Swaps in an antibody Fv against PTS transporter subunit EIIB

The target is PTS transporter subunit EIIB from Klebsiella pneumoniae.

Target sequence: MNYNEIAEKIIHEVGGAKNIDNVYNCMTRLRFELKNESLANDEKIKSISGVTGIVRQGGAVSINHW

Starting Fv, with VH and VL each numbered sequentially: VH: EVQLVESGGGLVQPGGSLRLSCAASGFTLSDYRMHWVRQAPGKGLEWVASINTGEGSTYYADSVKGRFTISADTSKNTAYLQMNSLRAEDTAVYYCARDRNGGTVLGLTVLAYWGQGTLVTVSS VL: DIQMTQSPSSLSASVGDRVTITCRASQSELVNVAWYQQKPGKAPKLLIYSDDRLQSGVPSRFSGSRSGTDFTLTISSLQPEDFATYYCQQSHFLSPLVTFGQGTKVEIK

In silico complex, binder last:
């Protein structure tokens, strides 16, 4: 699965562009600053192929991928 | 305080070349993406090029692809736009700009800091 | 290729008026919008980012919103210093390309 397909699914499951204030890549992690963190569904995000984990820390939702 | 100062504009004949410089202060260039945006006289804003100074990735508008090259020298904290094969339609004020936040790698662009621009005139 | 349609191209208004400027994007899920103000002879100034977030130092009379593919800049009570040209700018999360709207000139009535 290519990176763009995984990223698109992740963006959808964190609430889409309307819910994203910032996103950046730290190594193998996408870190999202969201308007409403409750719109990010941990179980749906974890089920995306290529996602290895999800961490909620420091006011951001971080999604690990490989 | 973040400051961006463009230089290198001037009058050049069609087919000629110029190199624009964007001297940055108040931040480390390698932490941010840098952009060039131009504005022809009496016209709107047009994005020209971007560089991710950390990764070295470069991106260009179709109108300049193959003719312009964006680059950065982190030791001088300066970004550059090399413009070759210049055409009359390249006549514009050229601004350099920095993203609002560092570390952004997806295509989210928010231009929070701008220089005052340098004028390039391409005329016979 | 991503297109932005900005309207109106110009408008006349009086101090104290509510002013609304709209940009339409080709899609909504993977894009967001920033808004800029530009006065003659000056560089553009960021007003709004991420559709509705106010940049630091920008007066609270400026606000942004989105509805589907329509993105709106509102000035709740126009001030003399607000007569300028306004640009929207679209970003796509999966594309490095940047697109500006055509601009809206706000003039004194």
């Amino acid at each position: 699965m290519n990176y763009n397909e995984i990223a698109e699914k992740i963006i959808h499951e964190v609430g889409g562009a309307k819910n994203i204030d910032n996103v950046y890549n730290c190594m193998t992690r996408l870190r999202f600053e969201l308007k409403n963190e409750s719109l990010a569904n941990d179980e749906k995000i974890k089920s995306i192929s290529g996602v290895t984990g999800i961490v909620r820390q420091g006011g951001a939702v971080s999604i690990n991928h490989w | 305080e973040v400051q961006l100062v463009e230089s290198g504009g001037g009058l050049v004949q069609p087919g000629g070349s110029l190199r624009l410089s964007c001297a940055a202060s108040g931040f480390t260039l390698s932490d941010y993406r840098m952009h060039w945006v131009r504005q022809a006289p009496g016209k709107g804003l047009e994005w020209v090029a971007s560089i991710n100074t950390g990764e070295g990735s470069t991106y260009y508008a179709d109108s300049v692809k193959g003719r312009f090259t964006i680059s950065a020298d982190t030791s001088k904290n300066t970004a550059y736009l090399q413009m070759n094969s210049l055409r009359a339609e390249d006549t514009a004020v050229y601004y350099c700009a920095r993203d609002r936040n560092g570390g952004t790698v997806l295509g989210l662009t928010v231009l929070a800091y701008w220089g005052q621009g340098t004028l390039v005139t391409v005329s016979s | 290729d991503i297109q932005m349609t900005q309207s109106p191209s110009s408008l006349s208004a009086s101090v104290g008026d509510r002013v609304t400027i709209t940009c339409r994007a080709s899609q909504s899920e993977l894009v967001n919008v920033a808004w800029y103000q530009q006065k003659p002879g000056k560089a553009p100034k960021l007003l709004i980012y991420s559709d509705d977030r106010l940049q630091s130092g920008v007066p609270s009379r400026f606000s942004g919103s989105r509805s589907g593919t329509d993105f709106t800049l509102t000035i709740s009570s126009l001030q003399p210093e607000d007569f300028a040209t306004y640009y929207c700018q679209q970003s796509h999360f999966l594309s490095p390309l940047v697109t500006f709207g055509q601009g809206t000139k706000v003039e004194i009535k």

All structures and effects on binding described here are computed, not measured.

Design 1. The swaps are L to N at VH position 108 and V to I at VL position 31. In the starting Fv, which serves as the reference, VH L108 grazes target D21, N22 and V23, and VL V31 grazes target A17. The pair is predicted to weaken binding and is dropped. The variant cannot be placed reliably on the target, and such faint original contacts do not explain the loss.

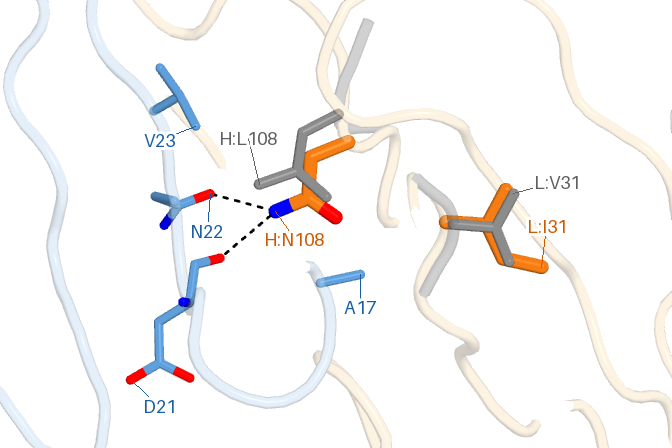
VH L to N at 108 and VL V to I at 31, with old side chains in gray, new ones in orange, and target A17, D21, N22 and V23 in blue. Each close-up shows one of several predicted models, with close polar atoms joined by dashes; only those that persist from model to model count as bonds in the text.

Design 2. In CDR-H3, VH takes V to F at position 105 and L to F at position 106, where V105 rests against target N25 and L106 against target V23. Predicted binding stays about the same, so the reference stands. VH F105 now meets target L30 and VH L108 settles against target N22, but VH F106 finds no lasting contact. These changes may offset one another.

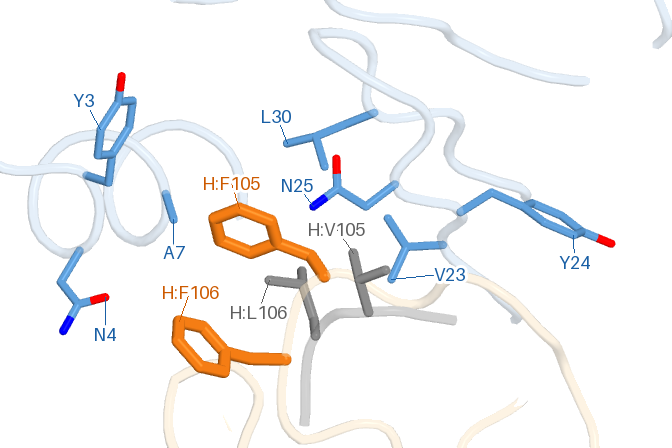
VH V to F at 105 and L to F at 106, with target residues including V23, N25 and L30.

Design 3. In CDR-L2, VL takes S to F at position 50 and R to S at position 53. S50 hydrogen-bonds to the backbone of target D21 and, through its own backbone, to target K35. R53 lies against D21 and forms a salt bridge with it, close to the like charge of K35. The result is a large predicted loss, and neither swap is kept. No dependable pose emerges, but removing two polar side chains from around D21 while adding a bulky ring is a plausible cause.

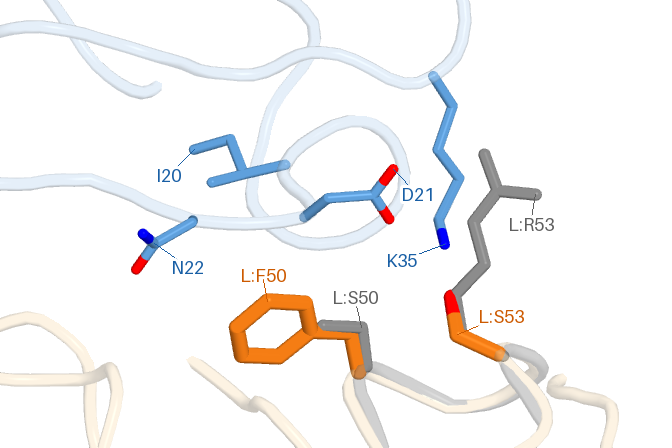
VL S to F at 50 and R to S at 53, laid onto the reference pose beside target I20, D21, N22 and K35.

Design 4. VL changes from E to S at position 29 and from F to Y at position 93. E29 shares a backbone hydrogen bond with target A17, while F93 sits on target I11, A17, I20 and V23. The modelled interaction gets much weaker, and the reference stays. The new contacts are uncertain. A tyrosine hydroxyl may suit that nonpolar patch poorly, though either swap could be responsible.

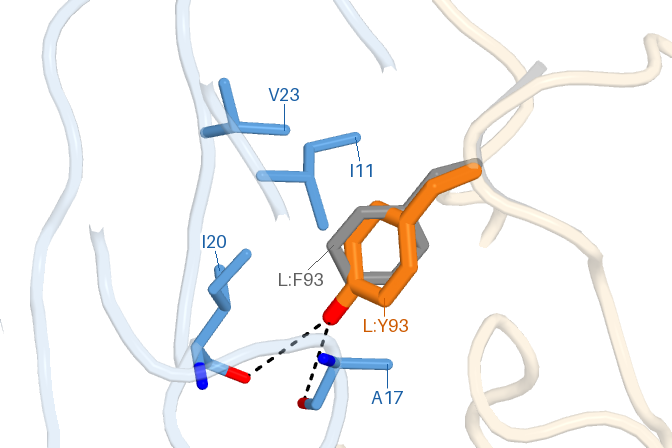
VL F to Y at 93, with target I11, A17, I20 and V23.

Design 5. A single swap, F to P at VL position 93, replaces the CDR-L3 ring that covers the same nonpolar patch. It is predicted to weaken binding and is discarded. The bound arrangement is unresolved, but proline probably covers less of the patch and may also bend the loop.

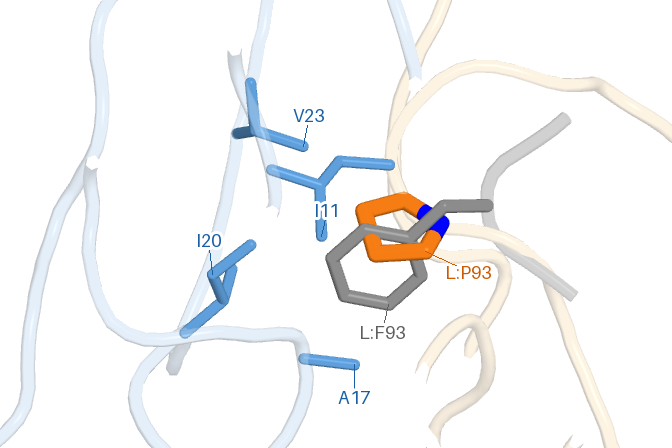
VL F to P at 93, with target I11, A17, I20 and V23.

Design 6. VL takes D to S at position 52 and R to M at position 53. The old residues form salt bridges with target K35 and D21, respectively. A large predicted loss follows, leaving the reference unchanged. There is no trustworthy pose to inspect, but neither neutral replacement can form a salt bridge, which may account for the result.

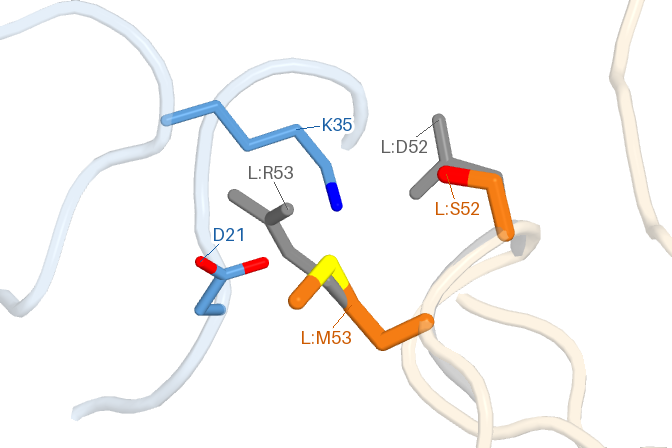
VL D to S at 52 and R to M at 53, laid onto the reference pose beside target D21 and K35.

Design 7. The swap of V to F at VH position 105 now comes alone, replacing the valine that touches target N25. The modelled interaction is essentially unchanged, and the swap is not adopted. The ring holds no steady contact, suggesting that extra bulk here is not enough by itself.

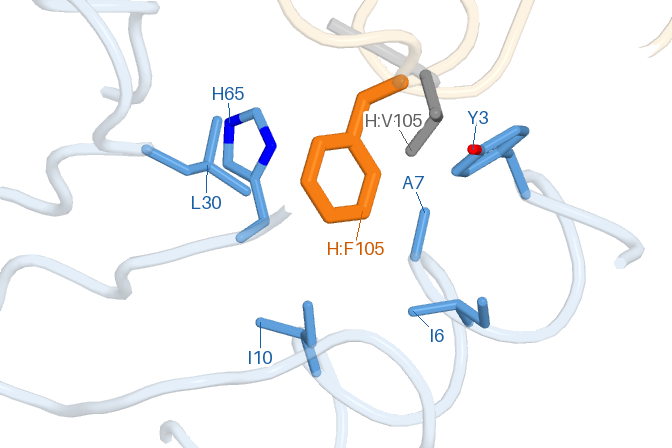
VH V to F at 105, with the old binder laid onto the new pose near target I6, A7, L30 and H65.

Design 8. VL position 53 alone changes, from R to H, replacing the arginine paired with target D21. This brings a predicted loss, so arginine stays. The variant's placement is unclear. Histidine, a mostly neutral ring, may give up the salt bridge without being positioned to offer D21 a good hydrogen bond instead.

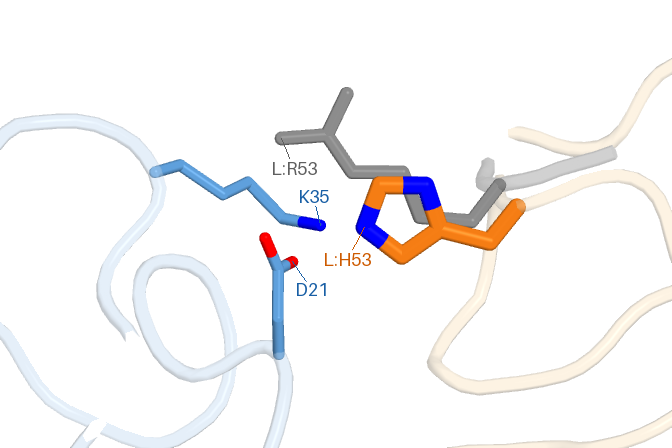
VL R to H at 53, with target D21 and K35.

Design 9. V to F at VH position 105 is combined with L to V at VL position 94. The old residues touch target N25 and E8, respectively. Together the swaps are predicted to strengthen binding, and this design becomes the reference. VH F105 lies against target L30, while VL V94 keeps the contact with E8. Since F105 alone makes little difference, V94 appears to supply the gain, at least alongside F105. A shorter side chain may let the Fv seat better, though the contacts do not establish this.

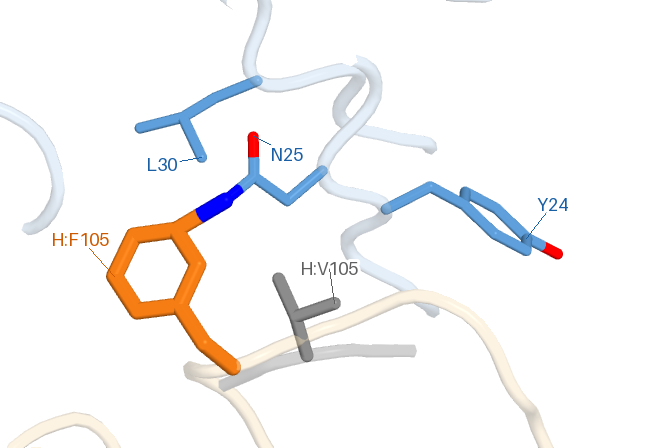
VH V to F at 105, with target Y24, N25 and L30.

Design 10. The swaps are N to L at VH position 101 and Y to E at VL framework position 49. In the reference, VH N101 hydrogen-bonds to target N22, and VL Y49 brushes target D21 and N22. The modelled interaction becomes far weaker, and both swaps are dropped. The Fv adopts a different pose, in which VH L101 has no stable partner and VL E49 only skims target N25. The lost hydrogen bond and a new negative charge near D21 could both contribute.

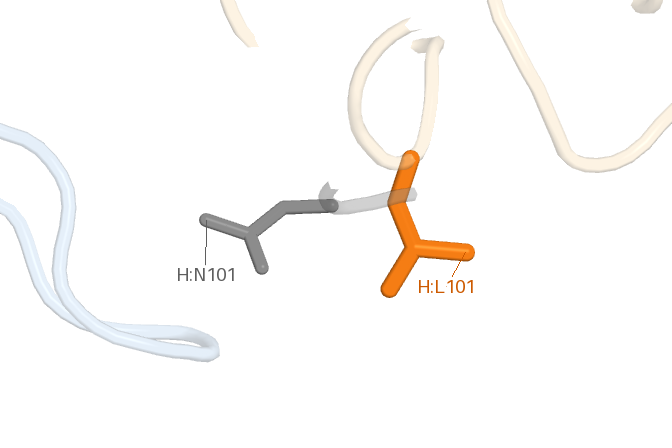
VH N to L at 101, with the old binder laid onto the new pose and no target residue near enough to draw.

Design 11. VL takes L to Y at position 30 and R to N at position 53. The leucine, in CDR-L1, rests on target E8 and I11, and the arginine pairs with target D21 near target K35. There is a predicted gain, and both swaps enter the reference. VL Y30 keeps the leucine's partners, VL N53 hydrogen-bonds to D21, and VH F105 reaches target W66, although VL S50 loses its bond to K35. Asparagine may satisfy D21 without repelling K35, but its share cannot be separated from the tyrosine's.

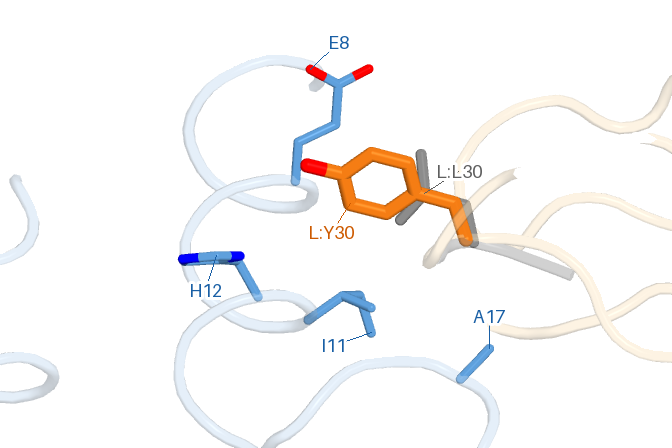
VL L to Y at 30, with target E8, I11, H12 and A17.

Design 12. In CDR-L3, S to H at VL position 95 replaces a serine with no regular target contact. The modelled interaction gets stronger, making this the new reference. VL H95 only just reaches target N4, while VH F105 gains contact with target I6. With so little direct contact, the benefit may come from a small adjustment in how the loops sit.

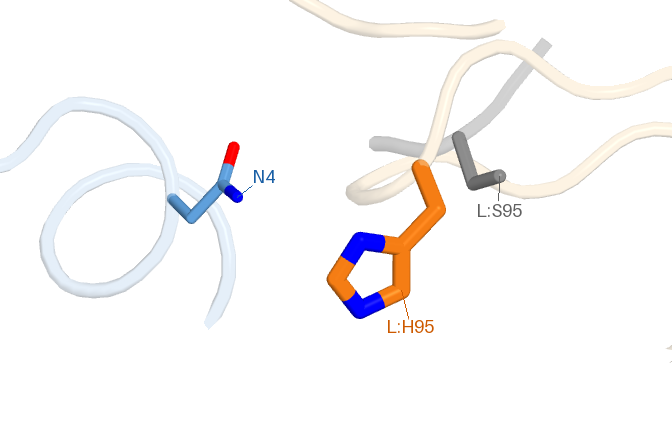
VL S to H at 95, with target N4.

Design 13. VH position 101 changes from N to I. The asparagine now hydrogen-bonds to target N22 and the backbone of target V23, and leans on target Y24. The swap is predicted to weaken binding greatly and is not kept. Isoleucine still touches Y24, but its side chain cannot make either bond. VH T104 and F105 also lose contacts, while VH R100 and VL F93 gain some. The asparagine's bonds probably anchor CDR-H3 to this target strand.

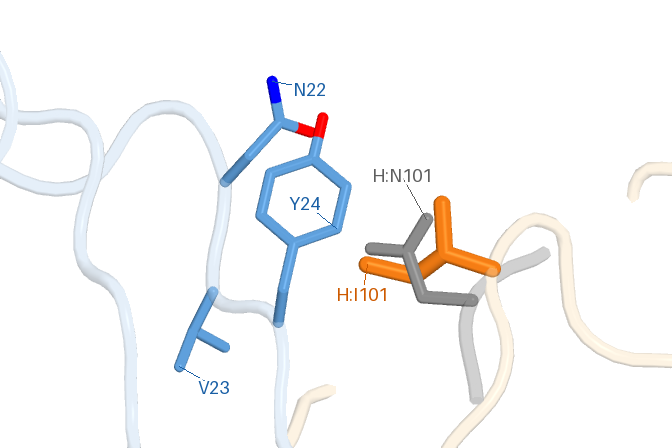
VH N to I at 101, with target N22, V23 and Y24.

Design 14. G to T at VH position 102 comes with N to G at VL position 32. The old glycine lightly touches target N25, and the old asparagine skims target A17 and I20. Predicted binding holds about level, so the reference remains. VH T102 still only grazes N25, and VL G32 has no steady partner. VL H95 engages target N4 and E8, perhaps balancing contacts lost by VH T104, F105 and L106.

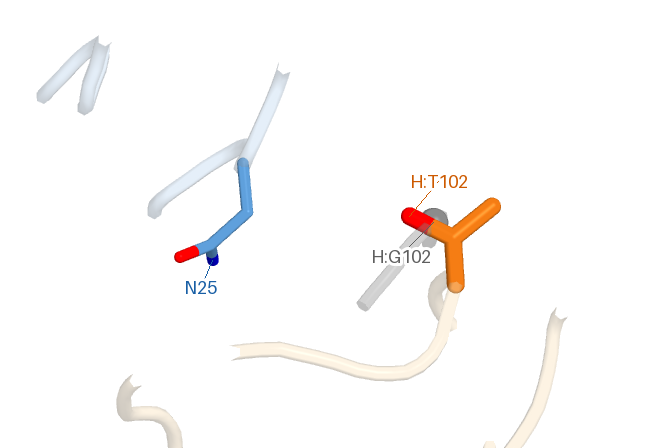
VH G to T at 102, with target N25.

Design 15. VL takes E to Y at position 29 and N to Y at position 32. E29 touches and hydrogen-bonds to target H12, besides its backbone bond with target A17, while N32 brushes target A17 and I20. The predicted loss is large, and the pair is set aside. No reliable complex is obtained. Two large rings may crowd CDR-L1, and the bond to H12 may be lost.

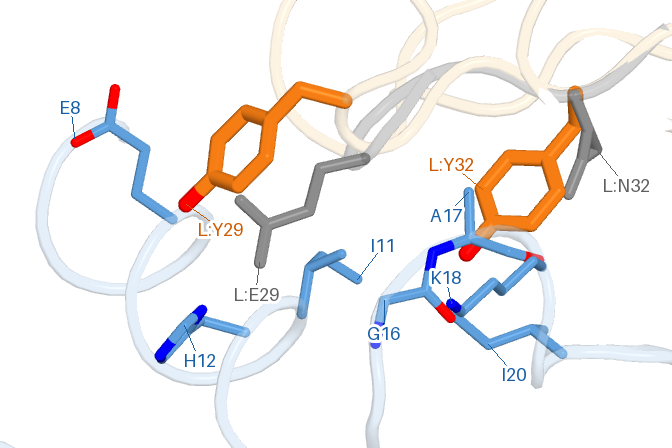
VL E to Y at 29 and N to Y at 32, laid onto the reference pose near target H12, A17 and I20.

Design 16. T to M at VH position 104 is paired with N to R at VL position 53. VH T104 nestles against target Y24, N25 and L30, and VL N53 hydrogen-bonds to target D21. The modelled interaction gets much weaker, and neither swap is retained. VL R53 regains its salt bridge, along with the nearby like charge of target K35. VH M104 merely skims target N25, M27 and H65. VH N101 and L106 lose hold of target V23, though VH R100 bonds to target N22. The longer methionine may unseat CDR-H3, but the arginine could also contribute.

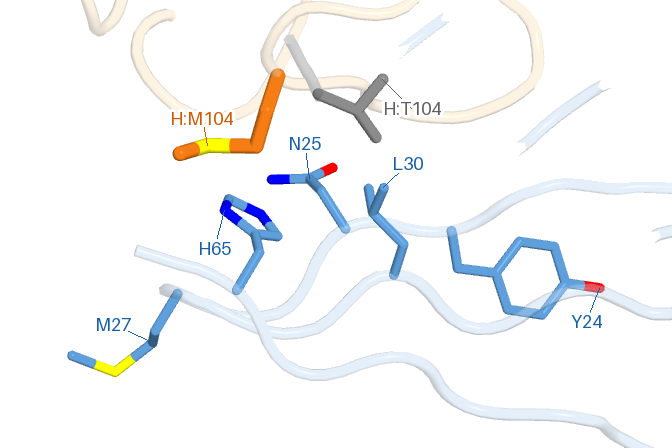
VH T to M at 104, with target Y24, N25, M27, L30 and H65.

The best overall is design 12, which is predicted to bind far more strongly than the starting Fv and has a confidently modelled interface. It carries V to F at VH position 105 and, in VL, L to Y at 30, R to N at 53, L to V at 94 and S to H at 95.

Final sequence: VH: EVQLVESGGGLVQPGGSLRLSCAASGFTLSDYRMHWVRQAPGKGLEWVASINTGEGSTYYADSVKGRFTISADTSKNTAYLQMNSLRAEDTAVYYCARDRNGGTFLGLTVLAYWGQGTLVTVSS VL: DIQMTQSPSSLSASVGDRVTITCRASQSEYVNVAWYQQKPGKAPKLLIYSDDNLQSGVPSRFSGSRSGTDFTLTISSLQPEDFATYYCQQSHFVHPLVTFGQGTKVEIK

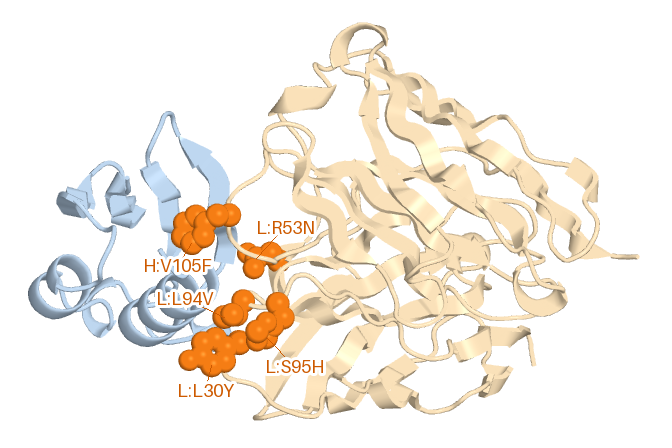
The final complex, with the target in pale blue, the binder in pale orange and the swapped side chains as orange spheres.

The predictions favor a binder that covers this target's nonpolar surface with hydrophobic side chains. VH F105 spans target I6, A7, L30, H65 and W66, VH L106 covers target A7, I11, V23, L30 and F32, and VL F93 sits on target I11, A17 and I20. Along the target helix bearing N4 and E8, the favored combination is VL Y30, a compact V94 and H95.

Around this core, the predictions favor well-placed polar groups. VH N101 bonds to target N22 and V23, with the small VH T104 beside target Y24. VL S50 and N53 bond to target D21, acidic VL D52 pairs with target K35, and VL E29 holds target H12 and A17.

The clearest swaps to avoid are isoleucine at VH 101, proline at VL 93 and histidine at VL 53, each a predicted loss on its own. Paired swaps also argue, with less certainty about the cause, against large rings at VL 29, 32 and 50, tyrosine at VL 93, a long side chain at VH 104, and removing the polar partners of target D21 and K35 together.